The starting design is a nanobody that sets its CDR2 and CDR3 loops against helices and adjoining loops of its target, phosphoenolpyruvate--glycerone phosphotransferase. None of the binders here has been made or assayed; their structures and binding effects are predictions.

Target sequence: MIGLVVVSHNRKLAEEIINFSNEMKQFDFPVENGGGTSSEIYGTEPQIIIDAIKRADKGEGVLIFVDLGSSIMNTEMAIEILGSPEKLYIVDAPLVEGVISAVAGNFPGISAEELKQISEESKNFIKIK

Starting binder: EVQLVESGGGLVQPGRSLTLSCAASGFTVENAVTGWYRQAPGKQRELVAAIFLRVKTYADSVKGRFTISRDNAKNSIYLQMNSLRPEDTALYYCAIYANPFFQPTPVESGSYWGQGTQVTVSS

The predicted pose of the binder on its target:
């Protein structure tokens, strides 16, 4: 089972995305909050992201979901600080759709690379026809 | 109500092929994790193949011999089994992991299973 980390400038937004996704999980796997700062202002901090990755990692890989701007750069910094380990990926997808697709697709036997691919399919979802 | 109907099992000789089918109703296969599991006598049920969106996953023991596919128009999934071996003998189950976010109509979240179809590979 692949671990998931949600990174947002707004820690409460990341929390609510996680709470929303947890109601629909069918298997037990970590979905951790890597968003926010230690000071209650909007933003992200590499150490908070690192700690979330460590909580999420159960040995099969971690996918990281990001909102915008500096959360991406701080996540890249967190990965570099951790030594750029294998099976640690930033997902290039809309935050909510990417997380929900990954939670739905995270079943026994899936690889981190396959789950990343599932999540990134959400870039192509059409809401209005 | 969700229903899964498997078909296509049978007795075949080693090296031959079979196609298993699973027709779903009350549920849309396009937007769910769907797949095939098998259970041989005295063994635990194991994953054979799964498909979600465009991604397919296979057990190592069947890679290169089995192919999972999905027909969205018929709301069905298939398992093409080539080069069958005696160790492929098992009761094969279709399974679906429902997630209401991806269904066009309300469905209860959970795992849904068919009754299974027997595949026997012997001389």
């Amino acid at each position: 089972m692949i671990g998931l980390v949600v990174v947002s400038h707004n820690r409460k937004l990341a929390e609510e995305i996680i709470n929303f996704s947890n109601e629909m999980k069918q298997f037990d796997f970590p979905v951790e909050n890597g968003g926010g700062t230690s000071s209650e202002i909007y933003g992200t901090e590499p150490q908070i992201i690192i700690d979330a990755i460590k909580r999420a990692d159960k040995g099969e890989g971690v996918l990281i979901f990001v909102d915008l701007g500096s959360s991406i750069m701080n996540t890249e910094m967190a990965i570099e600080i951790l030594g750029s380990p294998e099976k640690l990926y930033i997902v290039d997808a809309p935050l909510v759709e990417g997380v929900i697709s990954a939670v739905a697709g995270n079943f026994p036997g899936i690889s981190a690379e396959e789950l990343k691919q599932i999540s990134e399919e959400s870039k192509n979802f059409i809401k209005i026809k | 109500e969700v229903q899964l109907v498997e078909s296509g099992g049978g007795l075949v000789q080693p090296g031959r092929s079979l196609t298993l089918s699973c027709a779903a109703s009350g549920f849309t296969v396009e937007n769910a994790v769907t797949g095939w599991y098998r259970q041989a006598p005295g063994k635990q049920r194991e994953l054979v193949a799964a498909i979600f969106l465009r991604v397919k996953t296979y057990a190592d023991s069947v890679k290169g011999r089995f192919t999972i596919s999905r027909d969205n128009a018929k709301n069905s999934i298939y398992l093409q089994m080539n080069s069958l071996r005696p160790e492929d003998t098992a009761l094969y189950y279709c399974a679906i992991y429902a997630n209401p976010f991806f269904q066009p109509t309300p469905v209860e979240s959970g795992s849904y299973w068919g009754q299974g179809t027997q595949v026997t590979v012997s001389s």

Numbering runs sequentially along each chain, not by an antibody scheme. Binder residues V33, L47, A50, T57 and Y97 surround F107, on a target loop. The binder's F52, F101 and F102 rest on largely nonpolar helical surfaces, while its Y97 and A98 meet the target loop bearing Q26 and F27. Each step alters the best design so far, called the parent.

## Step 1: positions 97 and 111

The replacements are Y to F at position 97 and S to E at position 111, both in CDR3. Y97 lies against target Q26, F27 and F107, while S111 only grazes Q26. The pair is expected to enhance affinity, and the variant becomes the parent.

F97 keeps both aromatic partners, E111 reaches target F27, and binder Y37 gains a hydrogen bond to the backbone of target P108. Losing a hydroxyl may suit these nonpolar surroundings, but neither replacement can be credited alone.

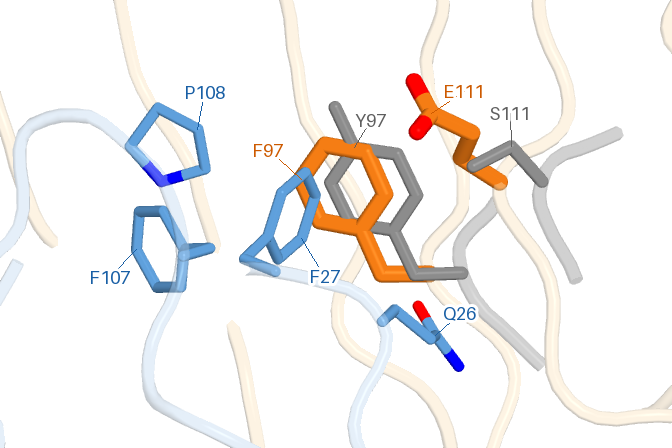
Y to F at position 97 and S to E at position 111, with old side chains gray, new ones orange, and target Q26, F27, F107 and P108 blue. Each close-up shows one of several predicted models, with close polar atoms joined by dashes; some don't hold up in repeat predictions, and the text doesn't count them.

## Step 2: position 53

L to P at position 53 alters a CDR2 residue resting on target E121 and F125. The variant is a far poorer predicted binder and is discarded. It has no reliable placement on the target, perhaps because proline restricts the loop's backbone and lacks leucine's reach.

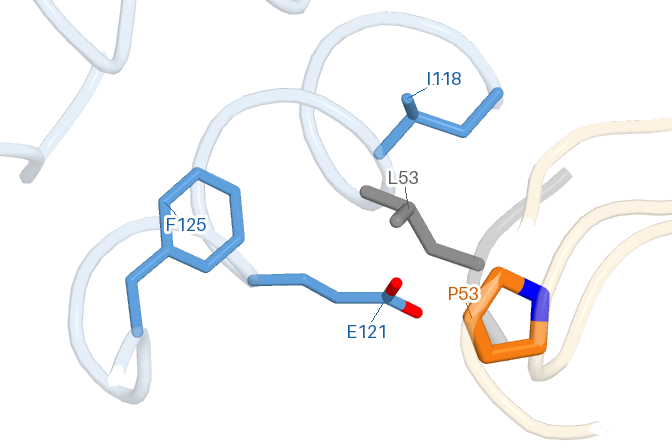
L to P at position 53, beside target I118, E121 and F125.

## Step 3: position 109

S to Q at position 109 lengthens a CDR3 side chain that brushes target E23, M24 and Q26. This is predicted to be deleterious, so serine stays. Glutamine hydrogen-bonds to the target backbone at E23 and K25 and lies against M24 and Q26. Immobilizing a flexible amide and stripping away its water may cost more than these contacts return.

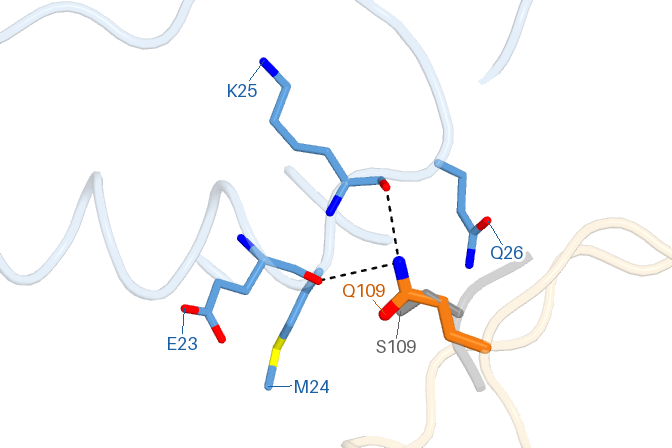
S to Q at position 109, with target E23, M24, K25 and Q26.

## Step 4: positions 52 and 111

F to L at position 52 accompanies E to R at position 111. F52 covers target A104, G105 and I118, and E111 touches target F27. The result is greatly inferior by the score, and the parent stands. No dependable bound arrangement emerges. Either the loss of a flat ring over small residues or the charge reversal could be responsible.

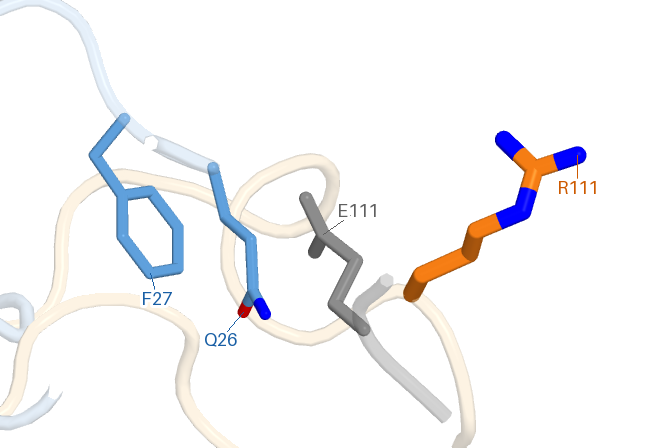
E to R at position 111, overlaid on the parent's pose near target Q26 and F27.

## Step 5: position 109

S to N at position 109 puts a shorter amide where serine skims target E23, M24 and Q26. It is expected to reduce affinity and is not adopted. Asparagine contacts target M24 and Q26 and hydrogen-bonds to Q26 and the K25 backbone. As with glutamine, the bonds may not repay the cost of burying polar atoms.

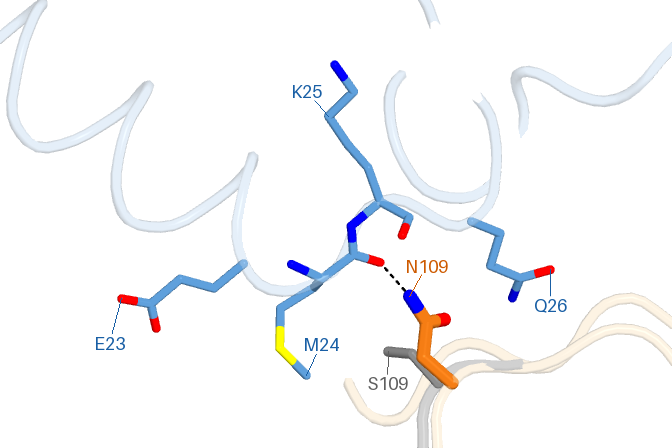
S to N at position 109, with target E23, M24, K25 and Q26.

## Step 6: positions 97 and 110

This step combines F to I at position 97 with G to L at position 110. F97 meets target F27 and F107, whereas G110 scarcely reaches target Q26. The pair is predicted to be strongly deleterious and is dropped. Its binding geometry is uncertain. Branched isoleucine may fit poorly against the rings, or CDR3 may need glycine's flexibility.

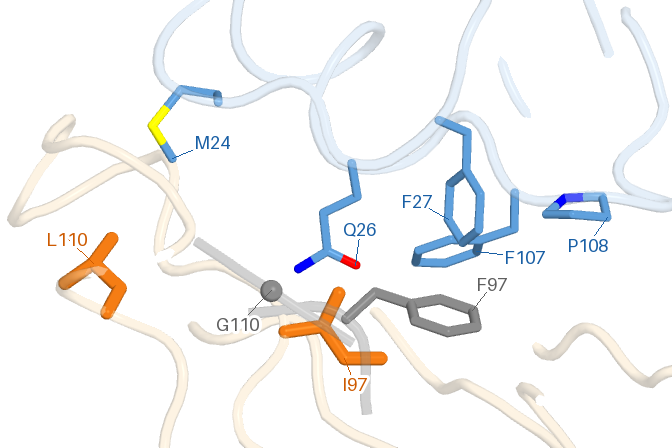
F to I at position 97 and G to L at position 110, near target Q26, F27 and F107.

## Step 7: position 98

A to I at position 98 enlarges a CDR3 residue whose backbone hydrogen-bonds to target Q26. The variant is a better predicted binder and becomes the parent. I98 makes the same bond, so the contacts do not explain the gain. Its branched side chain might steady the loop.

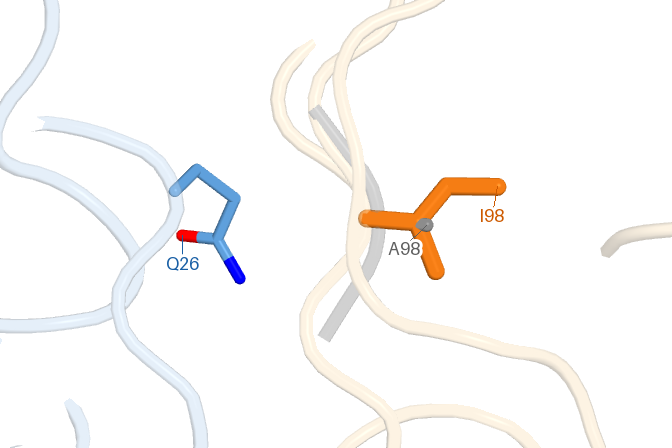
A to I at position 98, beside target Q26.

## Step 8: positions 28, 101 and 109

The replacements are T to D at position 28, F to L at position 101 and S to N at position 109. T28, in CDR1, has no lasting target contact. F101 sits on target F20, M24 and I100, and S109 lightly touches target M24, K25 and Q26. The combination is superior by the score, and all three are carried forward.

D28 still has no steady partner, L101 keeps F20 and I100 but leaves M24, and N109 makes the contacts seen in step 5. Since asparagine alone is unfavorable in that earlier parent, leucine is a plausible source of the gain, though this step cannot isolate it.

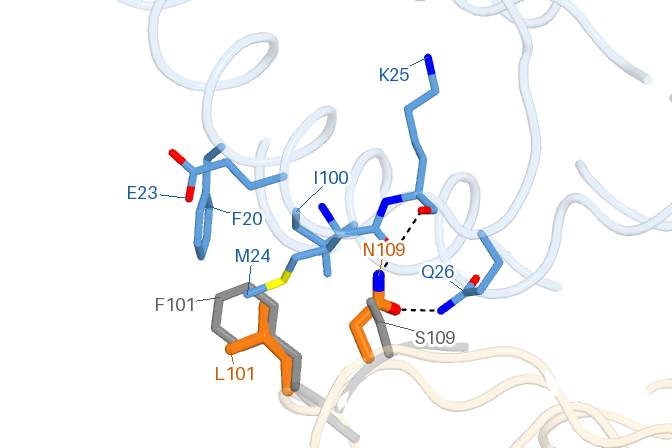
F to L at position 101 and S to N at position 109, with target F20, M24, K25, Q26 and I100.

## Step 9: positions 50, 58 and 99

A to W at position 50 joins Y to E at position 58 and N to V at position 99. A50 abuts target F107, Y58 grazes target E114, and N99 rests on target A104. Together they are expected to reduce affinity sharply, leaving the parent in place. The complex cannot be modelled with confidence. Tryptophan may crowd F107, although the other replacements could also contribute.

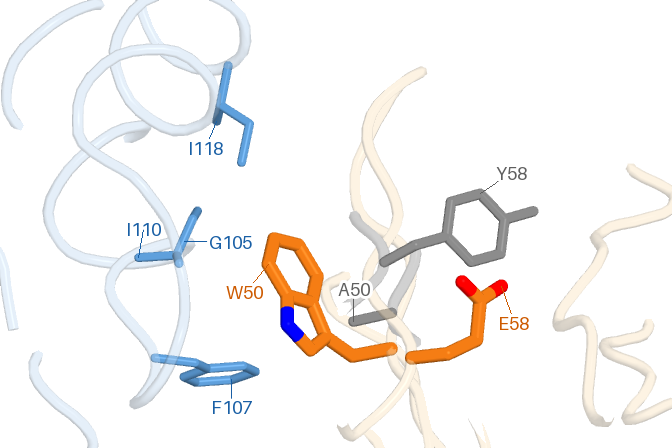
A to W at position 50 and Y to E at position 58, near target G105, F107, I110 and I118.

## Step 10: position 101

L to F at position 101 restores the original ring where leucine touches target F20 and I100. The reversion is a poorer predicted binder, so leucine remains. Phenylalanine regains target M24, but the smaller side chain probably fits with less strain. This comparison isolates a predicted benefit of L101 in the present parent.

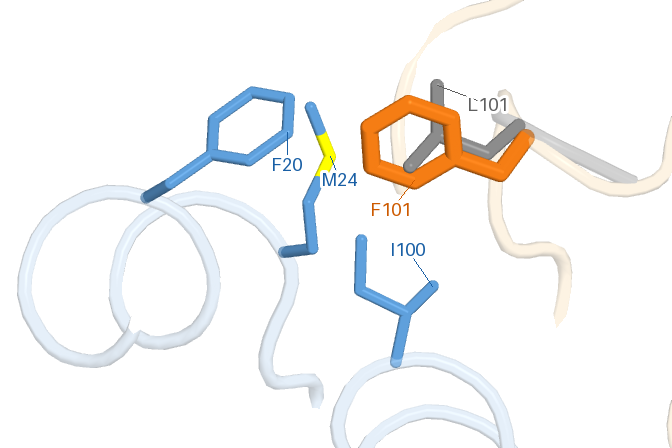
L to F at position 101, among target F20, M24 and I100.

## Step 11: position 100

P to F at position 100 changes a CDR3 residue lying on target M24. The replacement is predicted to be roughly neutral, and the parent keeps proline. F100 also touches M24. The backbone of binder G110 gains a hydrogen bond to target Q26, while binder N109 loses its hold on Q26 and the K25 backbone. These shifts may offset each other.

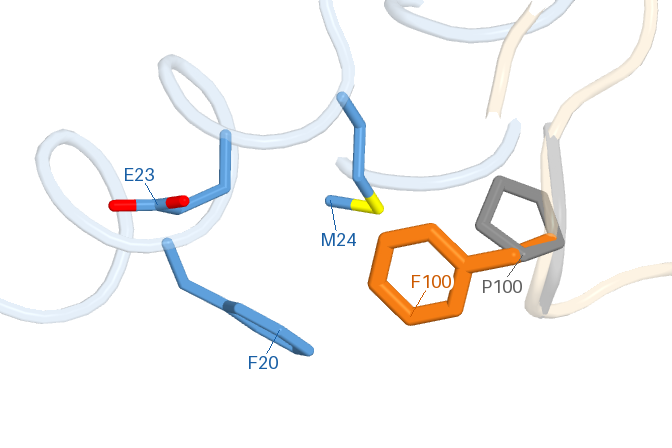
P to F at position 100, with target F20, E23 and M24.

## Step 12: positions 98 and 101

I to V at position 98 is paired with L to R at position 101. The I98 backbone bonds to target Q26, and L101 contacts target F20 and I100. The variant is far inferior by the score and is set aside. It finds no convincing position on the target. A charge in a nonpolar patch seems the likelier cause, but valine is not tried separately.

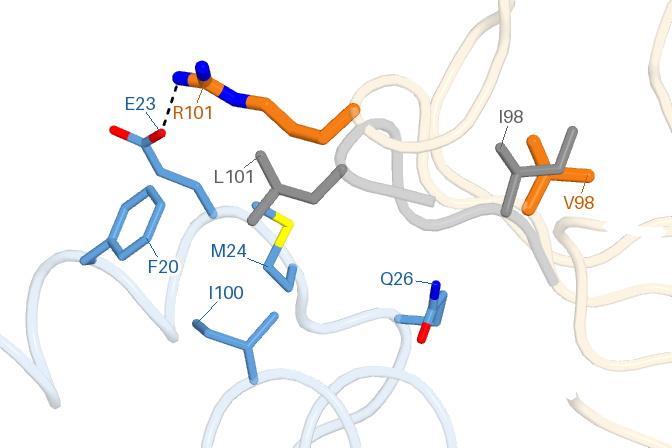
I to V at position 98 and L to R at position 101, near target F20, M24, Q26 and I100.

## Step 13: positions 33, 54 and 57

Here the replacements are V to T at position 33, R to F at position 54 and T to N at position 57. V33 and T57 flank target F107, T57 also meets target E114, and R54 lies against target E121. The set is predicted to be highly deleterious and is not kept. Its contacts cannot be assigned reliably. Added polarity around F107 and the loss of a positive charge near E121 are both possible causes.

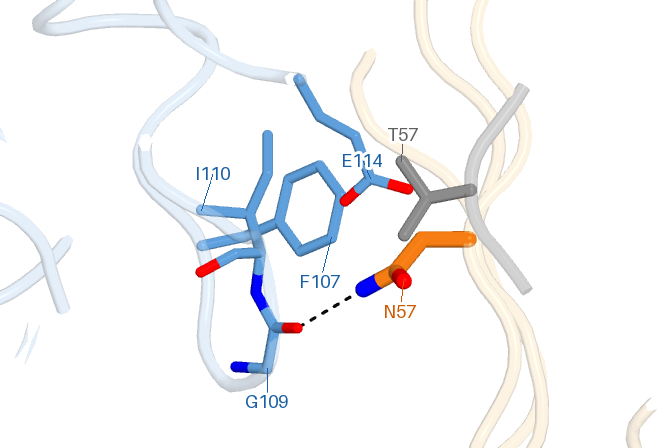
T to N at position 57, with target F107, G109, I110 and E114.

## Step 14: position 102

F to L at position 102 shrinks a CDR3 side chain seated among target I100, S101, A104 and F125. It is expected to reduce affinity, so phenylalanine is retained. Leucine only skims I100, A104 and F125, and binder N109 loses its bond to the target K25 backbone. This site, unlike that of position 101, appears to need the larger ring to fill it.

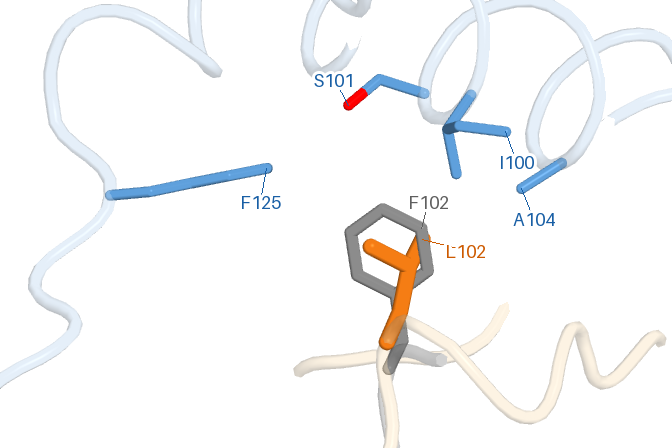
F to L at position 102, among target I100, S101, A104 and F125.

## Step 15: positions 97 and 109

F to L at position 97 comes with N to D at position 109. F97 touches target F27 and F107, while N109 engages target M24, K25 and Q26. The variant is a much poorer predicted binder, and the parent is unchanged. No trustworthy bound structure results. Removing the ring may matter, as in step 6, and aspartate cannot donate side-chain hydrogen bonds as asparagine does.

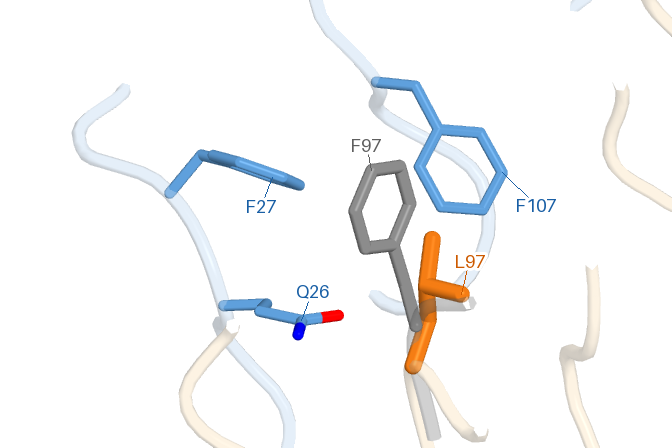
F to L at position 97, beside target Q26, F27 and F107.

## Step 16: positions 52, 57 and 99

This step makes F to M at position 52, T to R at position 57 and N to F at position 99. On the target, F52 covers A104, G105 and I118, T57 meets F107 and E114, and N99 touches A104. The combination is expected to reduce affinity greatly and is rejected. Its placement is unresolved. Losing the flat ring, or forcing bulk into the other two sites, may spoil the fit.

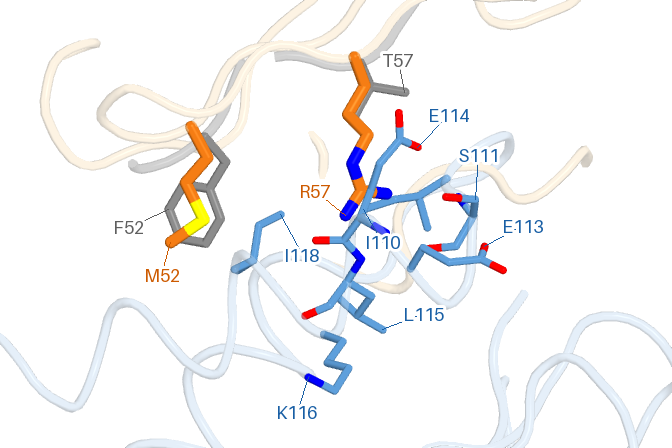
F to M at position 52 and T to R at position 57, overlaid on the parent's pose near target I110, E114 and I118.

## The resulting design

The best design is the parent established in step 8: EVQLVESGGGLVQPGRSLTLSCAASGFDVENAVTGWYRQAPGKQRELVAAIFLRVKTYADSVKGRFTISRDNAKNSIYLQMNSLRPEDTALYYCAIFINPLFQPTPVENGEYWGQGTQVTVSS

It differs from the start by D28, F97, I98, L101, N109 and E111. It is a far better predicted binder than the starting nanobody, with an interface modelled at moderate confidence.

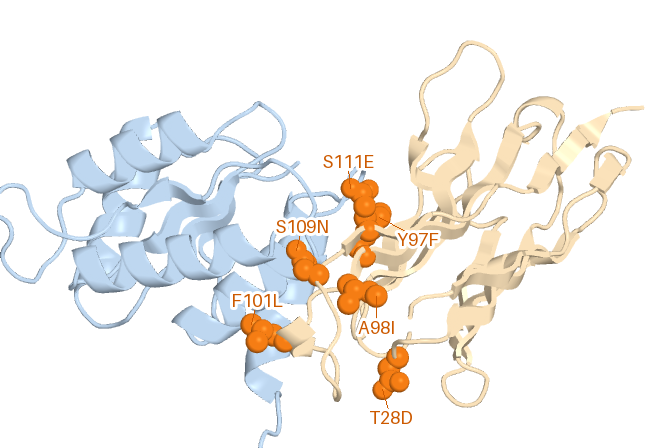
The final complex, with the target pale blue, the binder pale orange, and side chains that differ from the start as orange spheres.

The predictions favor a closely fitted, mostly nonpolar interface. Binder V33, L47, A50, T57 and F97 enclose target F107, with F97 also reaching target F27. Against the target helices, they favor phenylalanine over leucine at binder position 102 but the reverse at 101. They prefer isoleucine to alanine at 98, whose backbone bonds to target Q26. Aromatic rings at binder positions 52 and 97 also seem worth keeping, although that evidence comes only from combined replacements.

The predictions disfavor proline at binder position 53 and, less certainly, bulk at 50, charge at 101 and added polarity around target F107. Extra hydrogen bonds from binder position 109 bring no predicted gain on their own, so matching each side chain to its space appears to matter more than adding contacts.